Nanobody design against a Myxococcia DUF3467 domain-containing protein

The starting design is a 118-residue nanobody that sits across several strands and an adjoining loop of its target, a DUF3467 domain-containing protein from Myxococcia. All structures and binding changes described here come from computation, not measurement. Residues are numbered sequentially along each chain, with no antibody numbering scheme.

Target: MADQPPQQPPAPPKGPPKLQIKLDEPIAQGVYTNMVLIHSNDSEFMLDFCFVQPHQPLASVRARVITSPRHIKRFQRILTQQLERWEEVHGEIGPLTPGEAEGAYH

Starting nanobody: EVQLQESGGGLVQAGGSLRLSCAASGSISDFNVVGWYRQAPGKQREVVAVIFGGVLIQYVDSVKGRFTISRDNAKNTVYLQMNSLKPEDTAVYYCNVLIPGYKYRDEWGKGTLVTVSS

Predicted complex (target, then binder):
């Protein structure tokens, strides 16, 4: 008879559990967008991430995200910080006027 | 409820210019998508120009370089400057805003007639 000493699982780590992120494959592939339409009411913000055809006044909504006003405010701050970081490394993104964006397609 | 009223249509000779205005009864700064459409007799209504998200402007190919869409949020007005007009531009021109929700819903003005004579 093989004598196996009792095995106890290690004690769980002390403190709160760490965040686990699950990313299913259909979501991981993502969608390409080149515009966002934002609408809000008293309770929610709705972000419609769109693809606008380069040469026609035609847009399709590729993803709709619904979130709270509190979360959108946090998102705004995080996005600003990340964009500033990106520009520090890669240089300032130029003006985003409609005429200038059209000229960039040369 | 949003109410839209177009003005500025009329008769003009080919090569001429017109400026259309669309007055809104609500603040148009709340509308992400505003545009101009037109309908010639016996034809389907077609898009002419659209402002997406307040910044991205697109035109149908037949008017590029001749027409300019703009908005003035302080005056609650959308404009269509039409230059180098051609007889094929003859149509009733409609102002449009998209009302967001579960599905987008169009709100239309009553239209203003533009007639371009040769």
């Amino acid at each position: 008879m093989a004598d196996q000493p009792p095995q106890q699982p290690p004690a769980p780590p002390k403190g709160p559990p760490k965040l686990q992120i699950k990313l299913d494959e259909p979501i991981a592939q993502g969608v390409y967008t080149n515009m966002v339409l934002i609408h809000s009411n008293d309770s929610e913000f709705m972000l419609d991430f769109c693809f606008v055809q380069p040469h026609q006044p035609l847009a399709s909504v590729r993803a709709r995200v619904i979130t709270s006003p509190r979360h959108i405010k946090r998102f705004q701050r995080i996005l600003t910080q990340q964009l500033e970081r990106w520009e520090e490394v890669h240089g300032e993104i130029g003006p985003l006027t409609p005429g200038e964006a059209e000229g960039a397609y040369h | 409820e949003v109410q839209l009223q177009e003005s500025g249509g009329g008769l003009v000779q080919a090569g001429g210019s017109l400026r259309l205005s669309c007055a809104a009864s609500g603040s148009i700064s709340d509308f992400n998508v505003v545009g101009w459409y037109r309908q010639a007799p016996g034809k389907q209504r077609e898009v002419v120009a659209v402002i997406f998200g307040g910044v991205l402007i697109q035109y149908v190919d037949s008017v590029k370089g001749r027409f300019t869409i703009s908005r003035d949020n302080a005056k609650n007005t959308v404009y269509l400057q039409m230059n180098s007009l051609k007889p094929e531009d003859t149509a009733v021109y409609y102002c449009n805003v998209l009302i967001p929700g579960y599905k987008y819903r169009d709100e239309w003005g009553k239209g203003t007639l533009v007639t371009v004579s040769s």

In CDR1, Asn32 and Val33 rest on target Leu37. In CDR2, Phe52, Leu56 and Gln58 cover a mostly nonpolar patch that includes target Met35, Val52 and Pro57. The framework adds Val47 and Val50 against that proline, plus a hydrogen bond from Lys64 to the backbone of target His55. In CDR3, the backbone of Gly101 and Tyr102 bonds to target Arg64, and Tyr104 bonds to target Asp48. Each mutant is compared with its parent, the best design up to that point.

Mutant 1. Q58R outperforms the starting design in silico. The CDR2 glutamine packs against target Val52, Gln56 and Pro57 and hydrogen-bonds to the backbone of target Gln53. Arginine keeps all of this and adds packing and a backbone hydrogen bond at target Pro54. Its longer chain and guanidinium group probably suit the loop's exposed carbonyls. This mutant becomes the parent.

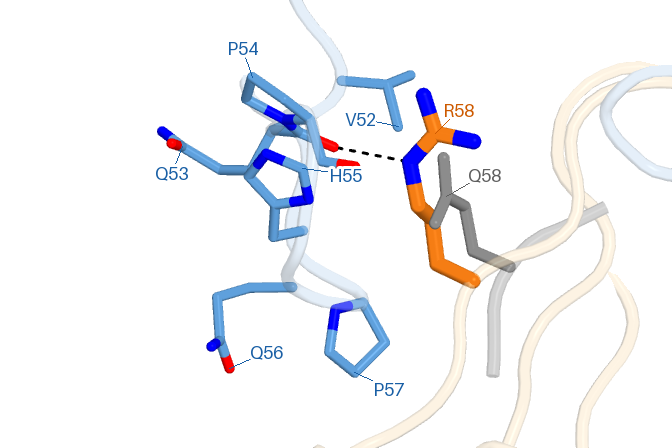
Q58R beside the target loop from Val52 to Pro57, with the old side chain gray, the new one orange and target residues blue. Only one of the repeated predictions is pictured each time, with dashes for its possible hydrogen bonds; only those that persist from model to model count as bonds in the text.

Mutant 2. I57L+R58L+Y59R comes out far behind in the prediction, with no reliable placement on the target. In the parent, binder Ile57 has no lasting contact and Tyr59 only grazes the loop. Leucine cannot supply the hydrogen bonds of Arg58, a plausible cause, though the mutations are not separated.

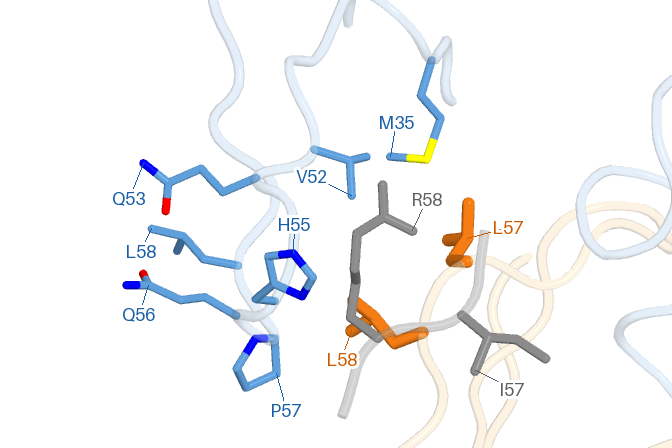
R58L and I57L near target Met35, Val52, Gln53 and His55 to Leu58.

Mutant 3. G101F+Y102Q is predicted to be deleterious. In CDR3, Gln102 keeps the backbone hydrogen bond to target Arg64, but Phe101 loses it and only brushes that arginine and target Met46. Binder Phe52 also loses its contact with target Leu58. Glycine may allow a backbone shape that phenylalanine disfavors, although the change at 102 could also contribute.

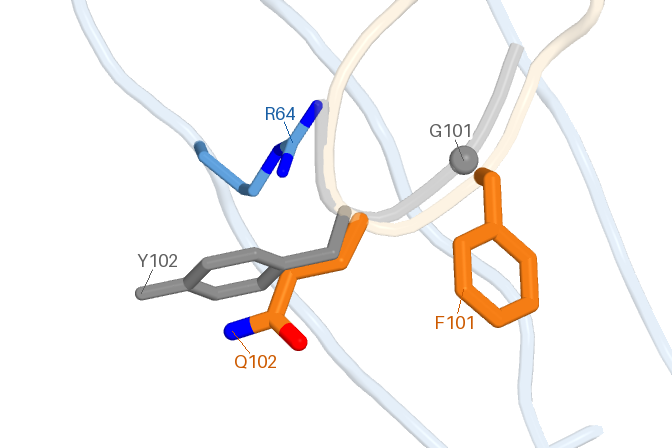
G101F and Y102Q with target Arg64.

Mutant 4. With F52W+I57Q+R58L, predicted binding is sharply reduced. No dependable pose emerges. The parent's Phe52 nestles among target Met35, Val52, Pro57, Leu58 and Ala59, where tryptophan may be too large, but the simultaneous loss of Arg58 could equally be responsible.

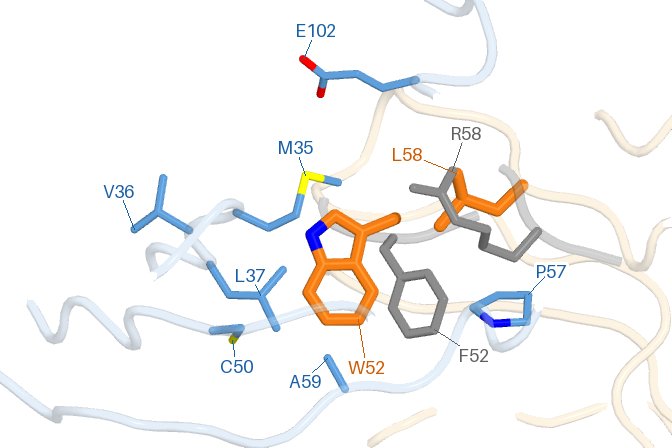
F52W and R58L with target residues including Met35, Leu37, Pro57 and Ala59.

Mutant 5. G53P+Y59H+Y104S underperforms in silico. Binder Pro53 packs on target Met35 and Leu37, which glycine only skims, while His59 stays as peripheral as the tyrosine it replaces. Ser104 gives up the tyrosine's packing on target Leu37 and Asp48 and its hydrogen bond to the aspartate. Serine is presumably too short to reach, and this loss may outweigh the proline's new contacts.

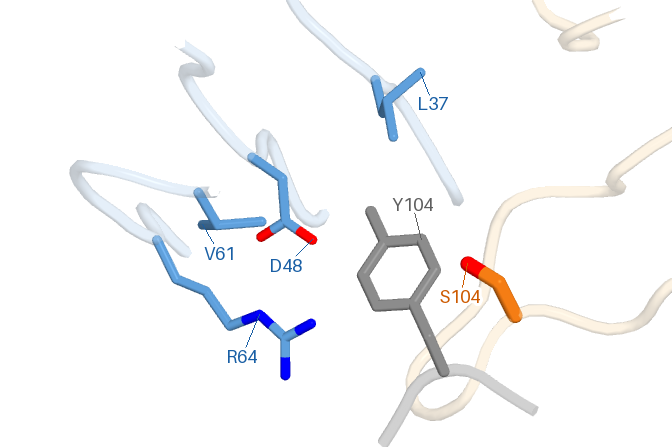
Y104S with target Leu37, Asp48, Val61 and Arg64.

Mutant 6. G54L+Y59S+P100L is predicted to be strongly deleterious, and the model cannot place it with confidence. Of the three parent residues, only Pro100 has a firm contact, with target His39. Replacing a glycine and a proline could reshape both CDR2 and CDR3, but the contacts do not identify a cause.

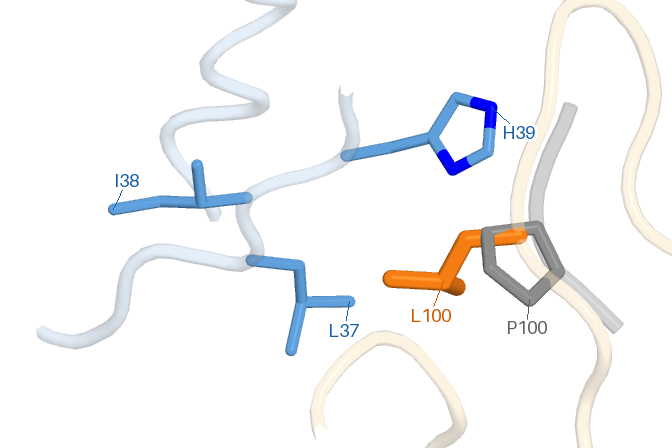
P100L with target Leu37, Ile38 and His39.

Mutant 7. F52L comes out behind in the prediction. Where phenylalanine fills the nonpolar patch, leucine makes only glancing contact with target Met35, Leu37 and Val52. Binder Arg58 also stops packing on target Pro54. This single mutation suggests that being hydrophobic is not enough here, and that the ring's breadth matters.

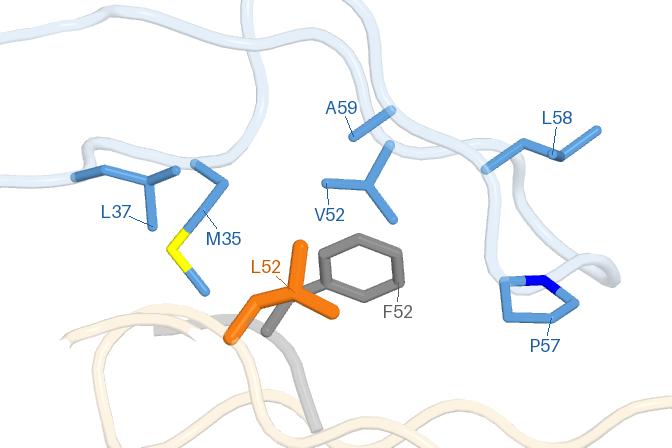
F52L among target Met35, Leu37, Val52, Pro57, Leu58 and Ala59.

Mutant 8. G54T is predicted to be neutral. Neither residue holds a contact with the target, and a new one between binder Val55 and target Leu96 brings no evident benefit. This CDR2 position appears to tolerate a small side chain. The parent keeps Gly54.

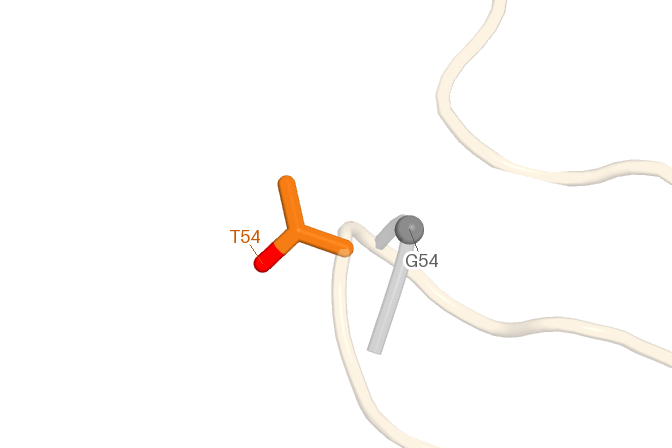
G54T, with the old binder laid onto the new pose and no target residue close enough to draw.

Mutant 9. V33Y underperforms by a wide margin in silico and yields no trustworthy pose. The CDR1 valine packs against target Leu37 in the parent. A tyrosine ring probably needs more room than is available there, whether against the target or between the binder's own loops.

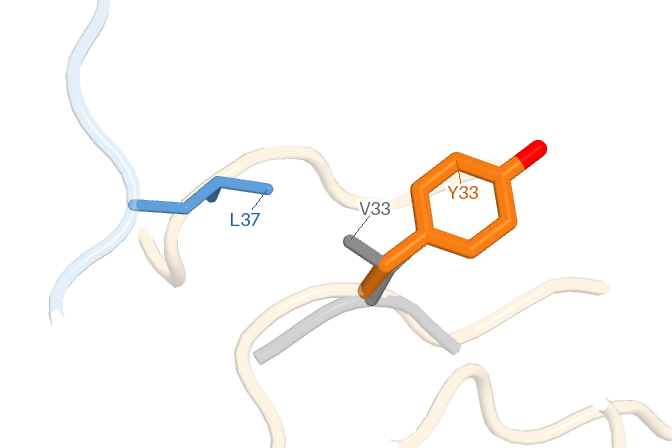
V33Y with target Leu37.

Mutant 10. For F52I+R58S+P100W, predicted binding is greatly reduced, with no settled pose. It removes the binder's ring from the nonpolar patch, its arginine from the target loop and its proline from target His39. Any of these could account for the drop.

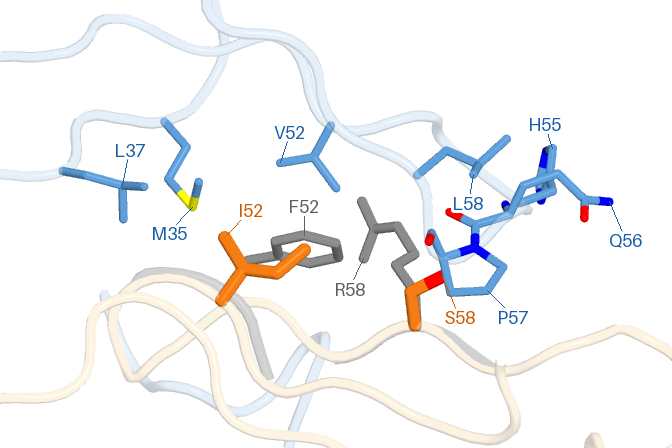
R58S and F52I, laid onto the parent's pose, near target Met35, Leu37, Val52 and His55 to Leu58.

Mutant 11. I57P+R58N falls far behind the parent in the prediction. Its position on the target is uncertain. Binder Ile57 has no steady contact to lose, but proline could distort the CDR2 strand, and asparagine shortens the side chain that reaches into the target loop.

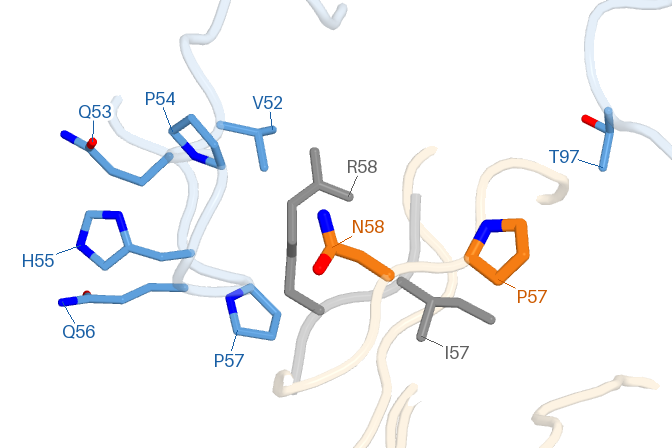
R58N and I57P with target Val52 to Pro57 and Thr97.

Mutant 12. R58N alone is also predicted to be strongly deleterious, so the proline is not needed for a large drop. Asparagine hydrogen-bonds to the backbone of target Gln53 and Gln56 but no longer touches target Val52 or Pro54. Binder Lys64 loses its bond to target His55, and binder Tyr104 leaves target Leu37. Hydrogen bonding without sufficient reach seems inadequate.

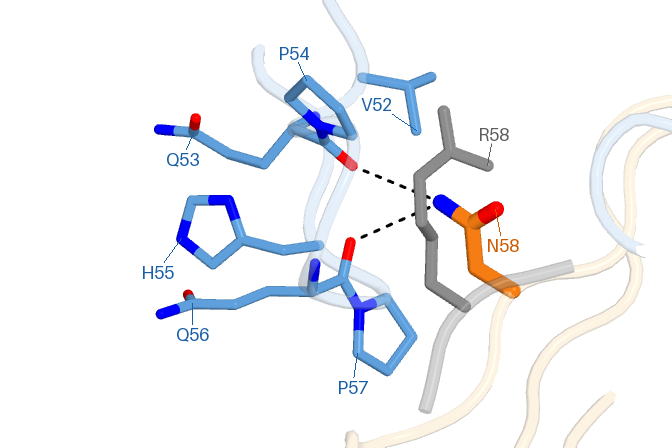
R58N beside target Val52 to Pro57.

Mutant 13. R58Y underperforms in silico. Tyrosine lies against target His55, Gln56 and Pro57 without either of arginine's backbone hydrogen bonds. The binder shifts, separating its Val50 from target Pro57 and its Lys64 from target His55. A rigid ring apparently cannot follow the loop as a long, flexible donor does.

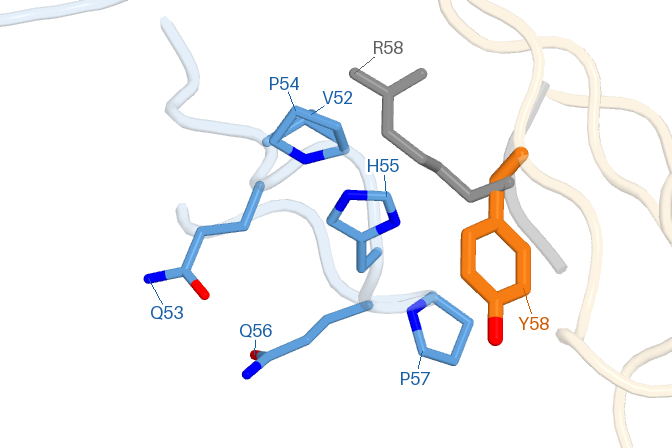
R58Y beside target Val52 to Pro57.

Mutant 14. Predicted binding is much reduced by R58I+Y59S, and no convincing pose is found. Binder Tyr59 has little contact to give up, whereas isoleucine at 58 has neither arginine's reach nor its donors. The result fits the earlier losses at 58, although Y59S is never tested alone.

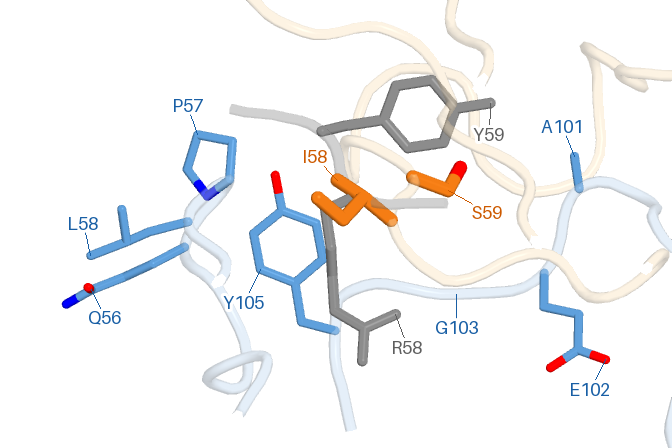
R58I and Y59S with target residues including Gln56, Pro57, Leu58 and Tyr105.

Mutant 15. G53A+V55G comes out ahead in the prediction. Binder Ala53 turns a glancing contact with target Met35 into steady packing. Gly55 gives up the valine's contact with target Pro98, and binder Pro100 leaves target His39. The added methyl may fill a small gap, or the new glycine may ease the CDR2 turn; neither is isolated. Both mutations join Q58R in the new parent.

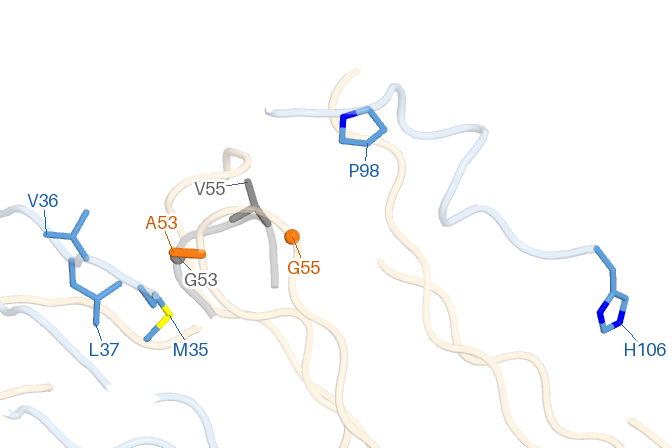
G53A and V55G with target Met35, Val36, Leu37, Pro98 and His106.

Mutant 16. F52L+A53G+Y104F is predicted to be highly deleterious and has no well-defined pose. It repeats the unfavorable leucine at binder position 52, removes the methyl that meets target Met35, and deletes the hydroxyl suited to bonding with target Asp48. Their separate costs are unknown.

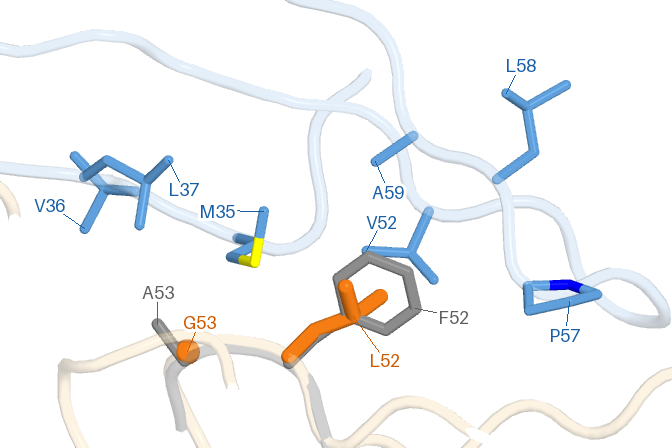
F52L and A53G, laid onto the parent's pose, near target Met35 to Leu37, Val52 and Pro57 to Ala59.

Mutant 17. F52L+Y59I+Y102F heavily underperforms in silico. Binder Leu52 retains target Met35 and Val52 but loses Pro57, Leu58 and Ala59. Binder Phe102 keeps the backbone bond to target Arg64 but not the tyrosine's packing on target Met46. The pose shifts, and binder Ile59 forms a backbone hydrogen bond with target Tyr105. The new contacts apparently do not make up for the weakened hold on the patch.

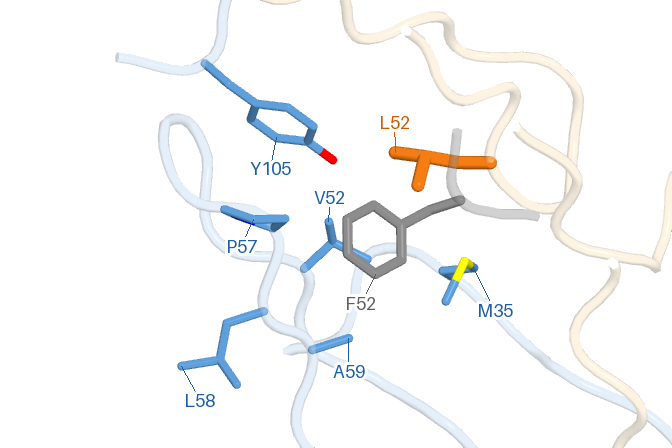
F52L with target Met35, Val52, Pro57, Leu58, Ala59 and Tyr105.

Mutant 18. With F31N+I99R+D106E, predicted binding is improved. In CDR1, Phe31 only grazes target Leu37, whereas Asn31 packs on target Ile38 and hydrogen-bonds to its backbone. Binder positions 99 and 106 have no steady target contact before or after. Binder Pro100 gains packing on target Ile38, and Tyr104 on target Val61. An amide meeting exposed strand backbone is the most direct explanation, but the CDR3 mutations may help indirectly. All three are kept.

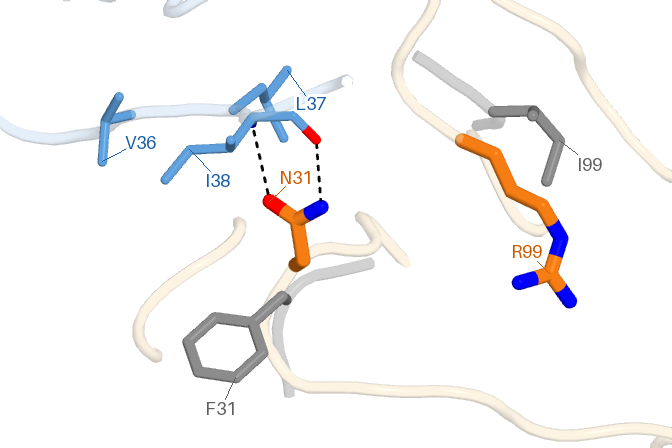
F31N and I99R with target Val36, Leu37 and Ile38.

The best design overall is mutant 18, which carries F31N+G53A+V55G+Q58R+I99R+D106E. It comes out far ahead of the starting design in the prediction, with moderate confidence in its modelled interface.

Final nanobody: EVQLQESGGGLVQAGGSLRLSCAASGSISDNNVVGWYRQAPGKQREVVAVIFAGGLIRYVDSVKGRFTISRDNAKNTVYLQMNSLKPEDTAVYYCNVLRPGYKYREEWGKGTLVTVSS

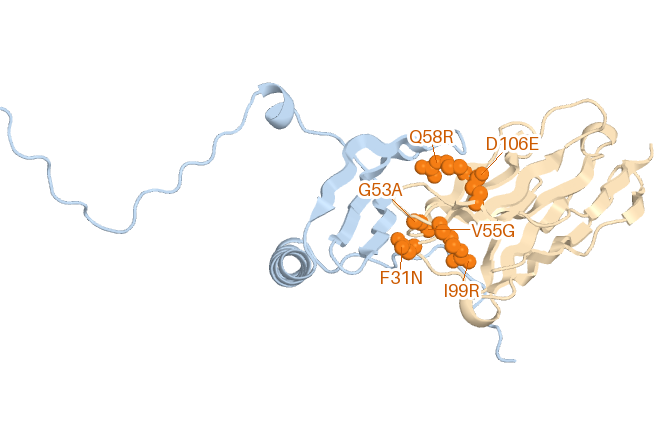
The final complex, with the target pale blue, the binder pale orange and side chains that differ from the start as orange spheres.

For this target, the predictions favor a binder that combines nonpolar packing with hydrogen bonds to exposed backbone. The best-supported choices are at binder positions 58 and 52: a long, flexible donor, arginine, for the backbone of target Gln53 and Pro54, and phenylalanine for the patch around target Met35, Val52 and Pro57. Framework Val47, Val50 and Lys64 support this side of the interface.

Evidence from combined mutations also favors alanine at binder position 53 together with glycine at 55, asparagine at 31 facing target Ile38, glycine at 101 beside target Arg64, and tyrosine at 104 reaching target Asp48. The predictions argue against asparagine or tyrosine at 58, leucine at 52 and a bulky ring at 33. Every combination that replaces Arg58 or Phe52 also comes out far behind.